A nanobody against archaemetzincin

We start with a 113-residue nanobody that sits on archaemetzincin, an archaeal zinc metalloprotease, using all three CDR loops and part of its framework.

Target: MIPDGEAGRALKPALSIFPGMRLALFHDRRSMADVACLKAALEDCYGTFGLRVEERGYLYVPFQGQKLNAAMLLKHLDRTVEREKVLWLLSSELFYPGIGAVFGCCTDRVALLDSRLDPEVLAKEARHEVGHLLGLGHCQKTCVMSLSQTEERAREKPSRLCDSCAARLRSEISL

Starting nanobody: QVQLVESGGGLVQPGRSLRLSCAASGYIVSTGYSAWYRQAPGKQRELVASIYRTGSTDYADSVKGRFTISRDNGKNTVYLQMNSLKPEDTAVYYCNVSSHGYWGQGTQVTVSS

Modelled complex:
Amino acid sequence: MIPDGEAGRALKPALSIFPGMRLALFHDRRSMADVACLKAALEDCYGTFGLRVEERGYLYVPFQGQKLNAAMLLKHLDRTVEREKVLWLLSSELFYPGIGAVFGCCTDRVALLDSRLDPEVLAKEARHEVGHLLGLGHCQKTCVMSLSQTEERAREKPSRLCDSCAARLRSEISL
Amino acid sequence: QVQLVESGGGLVQPGRSLRLSCAASGYIVSTGYSAWYRQAPGKQRELVASIYRTGSTDYADSVKGRFTISRDNGKNTVYLQMNSLKPEDTAVYYCNVSSHGYWGQGTQVTVSS
């Protein structure tokens, strides 16, 4: 949060935090991702909208294997962590029945992300999934919300919201 | 349990119109994001149109001015009106709600003379 032009007036301690602007960040046992770095990347992108990320550590994955069913994982996560927005980092390939392989998948409350992605791509895809949790859809412009189905495409897209998506996010979180 | 049922696809000649419907149960379409995607044989899935909780809409450049997304909150249904259809619109069209969380089974649209 950047203080306004009234330097020294007040403690710029107050951030405008809505209940839906907190994100619980979990990971599986085998994720090698730098969670603190990912938290920083998310707050850099969404902090001006009031997002705060809470590192919650390990969350047990009751399914094992190189490919995990995202629909089953979302259902499990929804039952396991109530009443908060969640991002769950998983060291496995994810697939959604009927759709195929995905980097991540989400509902309006809980999201999954393949943590085996290259760190640069992982940070972008985390920002992408959190954008979905906050109410954004895919963007057709040069934007972190652009659909990326390969690491090459994800590496090429920006790491931040375009102006249109930023404006839309303001509208979505106000209602 | 969320269920989405797409309908309205078919075989049509170029220049004609179709209206796709996505009837939802277990999810209230007015409370969130809905979209139509399409996937042509051998191609990656692409976003066609979106409608947000606020009612704001977005379209892929390839369909702007020809396609219109809408919803009927009383029927809990999302629509895609497709006018001036072209052969390159041939694809399976999928309804999506809640930003990726729930998908329909798809409805085939084929535009051929």

Numbering is sequential along each chain, with no antibody scheme applied. CDR3 lies along target C106 and H132, while CDR2 faces target R168 and E172. Framework Y37 and L47 meet target H138, and framework W103 rests on target Y96 and I99.

Every structure and change in binding here comes from a prediction model, with nothing measured. Each design mutates the nanobody and is compared with the parent sequence, the best one so far.

1. We begin with Y33→R in CDR1, where the tyrosine lies against target G137. This is expected to hurt badly, and the parent sequence stays. The model cannot place the mutant reliably. A glycine leaves backbone exposed, which probably suits a flat ring better than a flexible, charged chain.

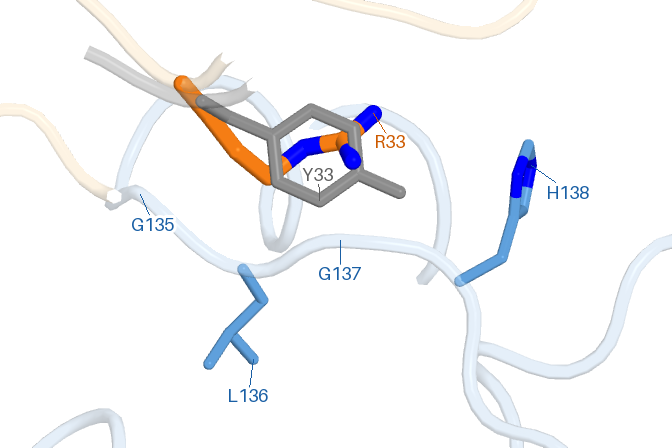
Y33→R beside target G137 and H138, with the old side chain gray, the new one orange and target residues blue. Throughout, dashed lines are the polar contacts of just the one model drawn; the text counts only contacts that most of the models share.

2. Next come T31→S and S98→G. T31 has no consistent contact, while S98 in CDR3 hydrogen-bonds to the backbone of target D108. Predicted binding is essentially unchanged, and neither mutation is kept. Both new residues only graze D108. Nanobody S99 gains a hydrogen bond to the backbone of target H132, which may help offset the loss.

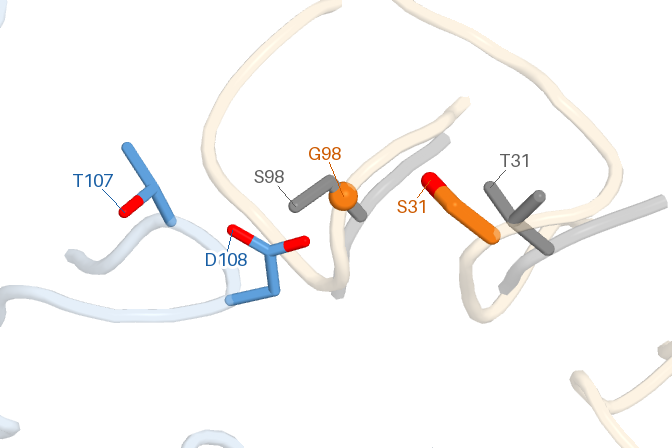
S98→G and T31→S with target T107 and D108.

3. Now take S98→E with Y102→G, changing that same serine and a CDR3 tyrosine that brushes target Y96 and T107. The pair is expected to hurt greatly and is dropped. No dependable pose emerges. Repulsion from target D108 and a looser loop are both plausible, and we cannot separate them.

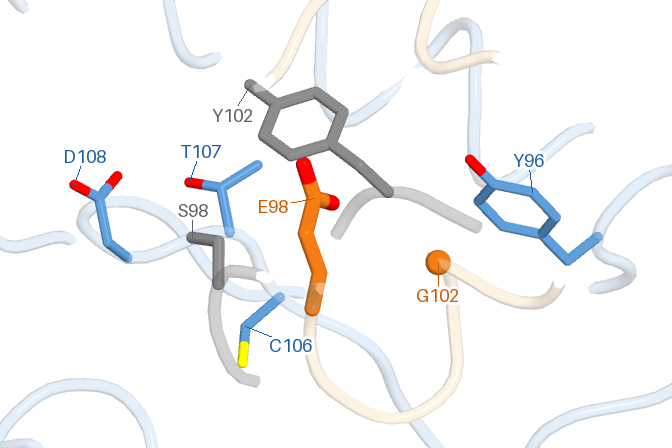
S98→E and Y102→G with target Y96, T107 and D108.

4. In CDR2 we try Y52→S. The tyrosine rests against target L136 and R168 and hydrogen-bonds to the backbone of G137. We expect this to hurt severely, so the tyrosine stays. The pose becomes uncertain, presumably because serine is too short to span that surface.

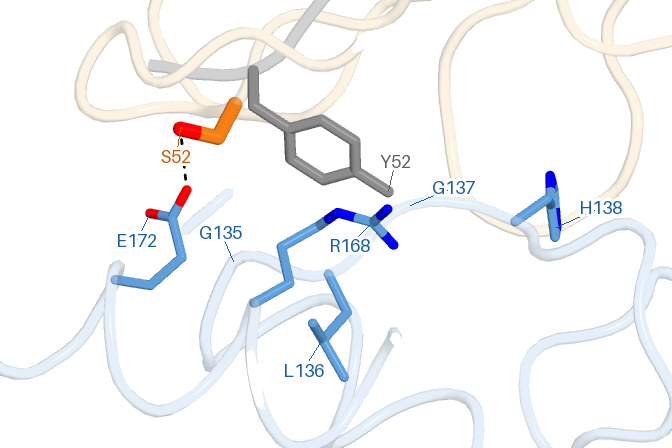
Y52→S with target L136, G137 and R168.

5. This design combines T54→S and H100→E. T54 touches target L175, while H100 in CDR3 contacts target C106 and hydrogen-bonds to H132. Together they are expected to help, giving a new parent sequence. S54 hydrogen-bonds to target E172. E100 hydrogen-bonds to target H132 and H138 and pairs backbone to backbone with C106. Those bonds may outweigh the like charge of nearby target E129, though either mutation could supply the gain.

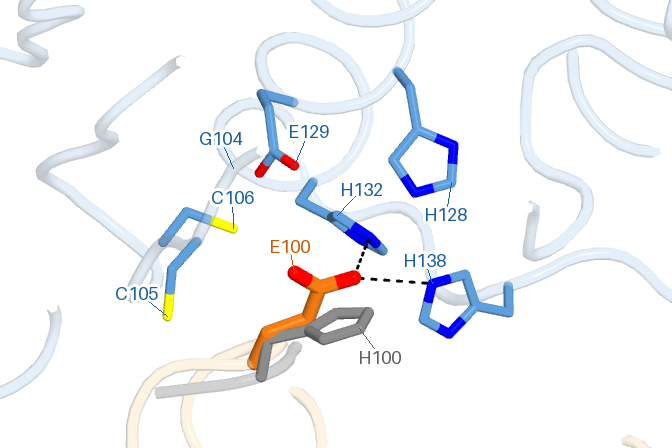
H100→E with target C106, E129, H132 and H138.

6. Here we pair S98→G with G101→A. S98 now touches target T107 and hydrogen-bonds to D108, and G101 bonds through its backbone to target Y96 and C106. The design is expected to help a great deal and becomes the parent sequence. A101 keeps those bonds and adds contact with T107. G98 makes only light contact, but nanobody Y27 and S99 now engage D108. Alanine may fill a gap and steady the loop. S98→G appeared in a neutral pair earlier, which points toward the alanine without isolating it.

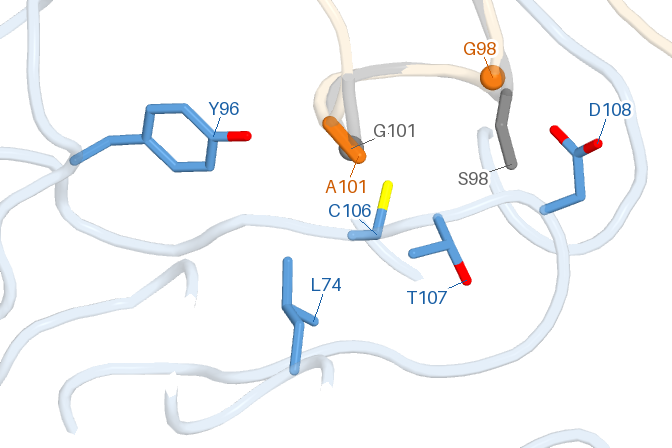
G101→A and S98→G with target Y96, C106, T107 and D108.

7. Back in CDR2, we make Y52→D and Y59→N. Y52 now lies across target L136, R168 and E172, and Y59 has no regular partner. The pair is expected to hurt substantially and is set aside. D52 forms a salt bridge with R168, but nanobody S56 loses its hydrogen bond there, and N59 merely skims target Q140. A charge pair seems a poor substitute for the ring, although N59 may contribute.

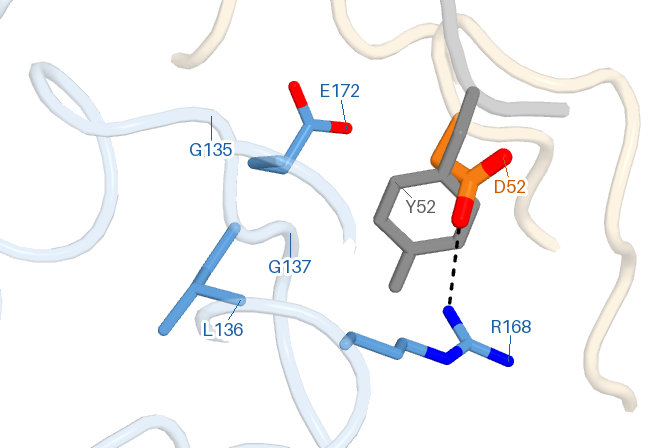
Y52→D with target L136, R168 and E172.

8. Consider R53→A with G98→H. R53 just reaches target E172, and G98 sits lightly by target C106, T107 and D108. These are expected to hurt a lot, and we keep neither. A53 still grazes E172. H98 contacts target D108 and H132, while nanobody Y27 loses its hold on D108. The histidine may crowd this corner, but the lost arginine could matter too.

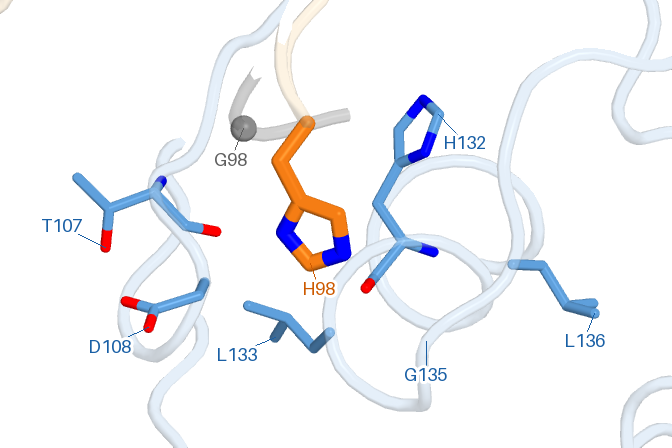
G98→H with target D108 and H132, the old binder overlaid on the new pose.

9. Next are S54→N and E100→Q. S54 hydrogen-bonds to target E172, while E100 contacts target C105 and bonds to C106 and H132. The change is expected to hurt heavily and is discarded. N54 bonds to target S171 instead, and Q100 retains only the C105 contact. Glutamine is nearly the same shape as glutamate, so the charge may matter, with N54 a second possible cause.

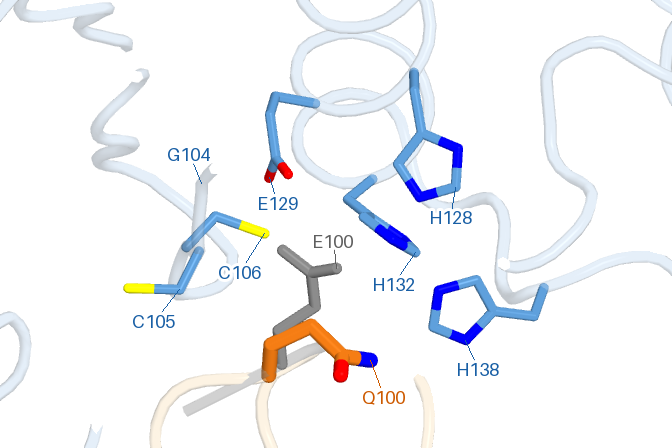
E100→Q with target C105, C106 and H132.

10. Y102→V replaces the ring that brushes target Y96 and T107. This is expected to hurt sharply, so the parent sequence stands. Valine still skims Y96, but nanobody Y27 and S99 lose their hydrogen bonds to target D108. Its own contacts explain little; perhaps tyrosine supports the shape of CDR3.

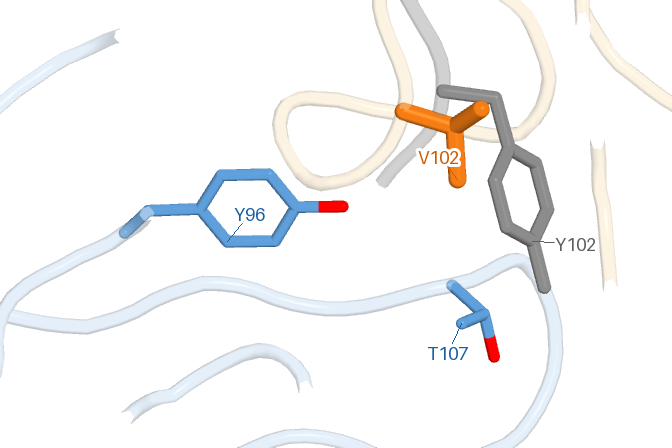
Y102→V with target Y96 and T107.

11. S99→T adds a methyl group to the serine that hydrogen-bonds to target D108. It is expected to hurt and is not kept. T99 leans on target H132 instead, and nanobody E100 loses its C105 contact and one bond to C106. Branching so close to the backbone may nudge the loop out of place.

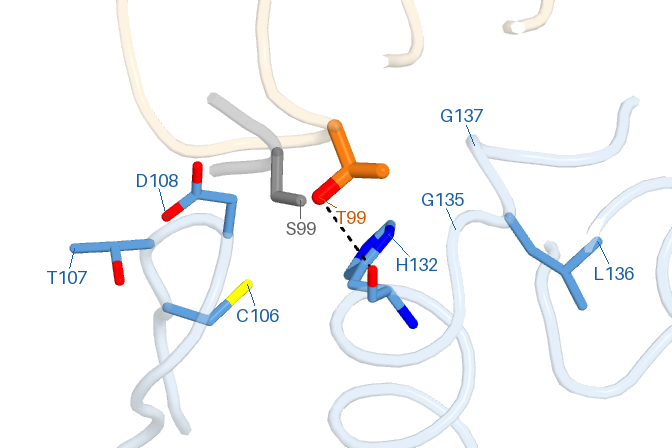
S99→T with target C106, D108 and H132.

12. With Y52→V, we return to the ring covering target L136, R168 and E172. This is expected to hurt, though less than serine did earlier, and tyrosine remains. Valine contacts R168 and E172 but misses L136. Nonpolar bulk apparently does part of the job, while the ring reaches farther.

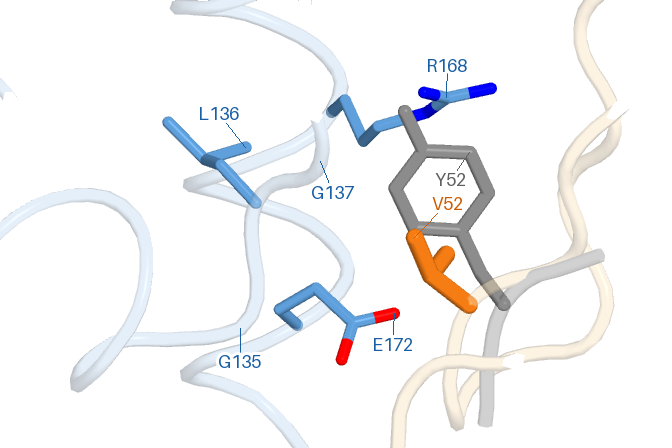
Y52→V with target L136, R168 and E172.

13. Now we make T57→Q and E100→L. T57 grazes target R168, and E100 holds its bonds to target C106 and H132. We expect these to hurt considerably, and both are dropped. Q57 still only grazes R168, while L100 is left touching just target H138. Leucine's side chain cannot hydrogen-bond, making it the likelier cause, though it is not tested alone.

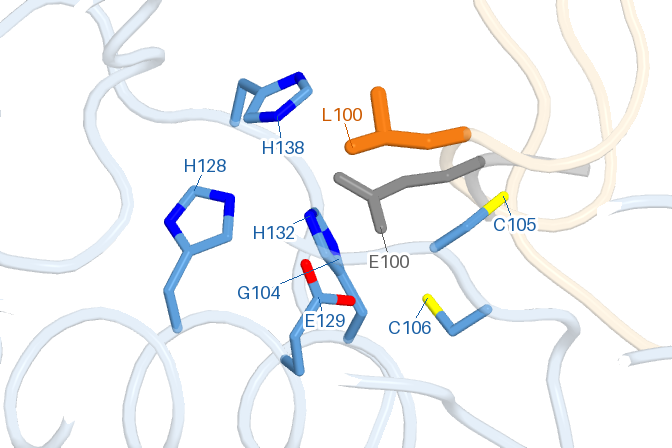
E100→L with target C106, H132 and H138.

14. S99→Y also replaces the serine bonded to target D108. This is expected to help, and it joins the parent sequence. The ring spreads over target D108, H132, G135, L136 and G137, and Y99 hydrogen-bonds to the backbone of G135. Nanobody Y52 also regains its bond to G137. Tyrosine probably fills space that neither serine nor threonine can reach.

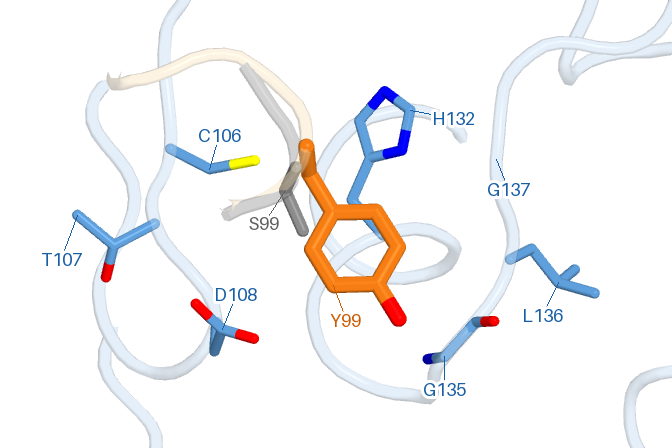
S99→Y with target D108, H132, G135, L136 and G137.

15. Take R53→K with Y102→R. At this point R53 rests on target L175 and Y102 on target T107. The combination is expected to hurt markedly and is not carried forward. K53 only skims target E172, and R102 finds no stable partner. Losing the ring fits the earlier valine result at 102, although lysine may share the blame.

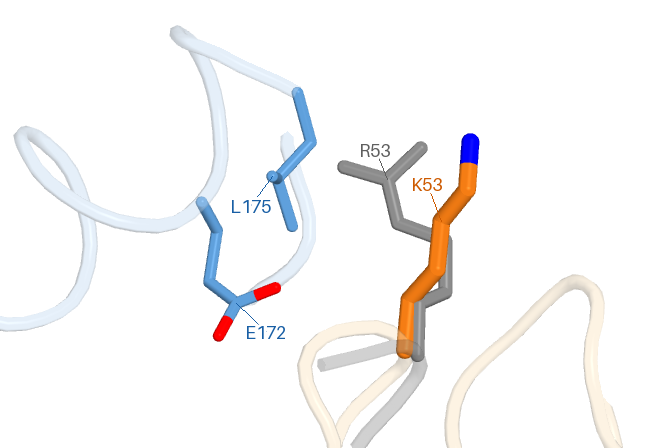
R53→K with target E172 and L175.

16. Here D58→Y accompanies Y102→R. D58 lightly touches target R168, and Y102 again starts against target T107. This is expected to hurt badly, leaving the parent sequence unchanged. Y58 just brushes target Q140 and R168. R102 meets target Y96, as does nanobody E100, which loses a bond to C106. CDR3 seems to shift without its tyrosine at 102, though Y58 may play a part.

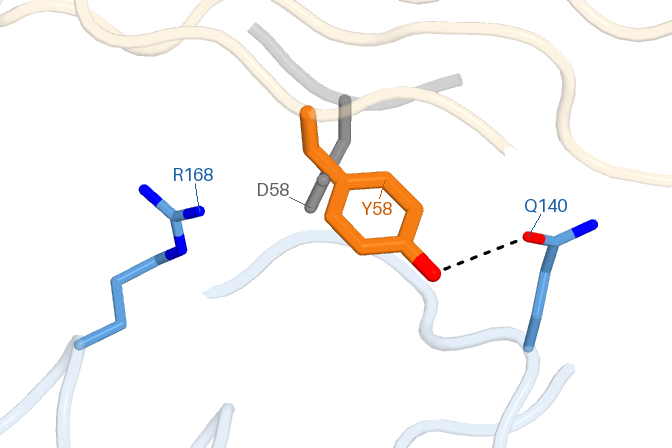
D58→Y with target Q140 and R168.

The best overall is design 14, carrying T54→S, S98→G, S99→Y, E100 in place of H100, and G101→A. Its modelled interface is confident, and it is predicted to bind far better than the start.

Final nanobody: QVQLVESGGGLVQPGRSLRLSCAASGYIVSTGYSAWYRQAPGKQRELVASIYRSGSTDYADSVKGRFTISRDNGKNTVYLQMNSLKPEDTAVYYCNVGYEAYWGQGTQVTVSS

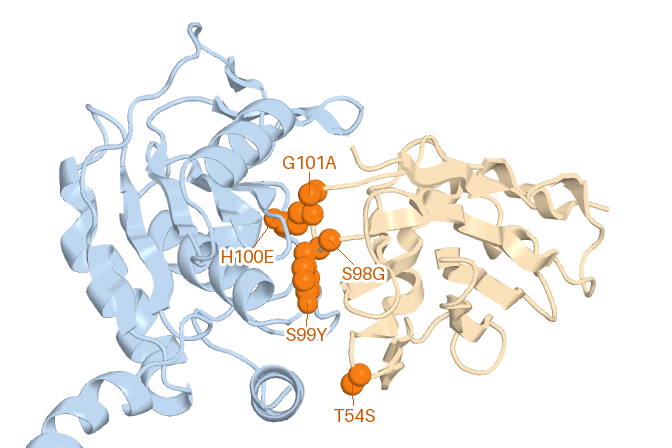
The final complex, with the target pale blue, the nanobody pale orange and side chains that differ from the start as orange spheres.

So what does this target want? The predictions favor tyrosines at nanobody positions 33, 52 and 99, covering the target loop from G135 to G137. They also favor tyrosine at 102, despite its modest contact. Each of these preferences has a single-mutation comparison behind it.

In CDR3, they favor glutamate at 100, hydrogen-bonding to target H132 and H138, with small residues at 98 and 101 and the backbone paired to target C106. That evidence comes from paired mutations and is less certain. Nanobody Y27, Y37, L47 and W103 supply further contacts that go untested.

The predictions argue against replacing those four tyrosines with smaller or charged residues, and against threonine at 99. More tentatively, they disfavor bulk at 98 and losing the carboxylate at 100.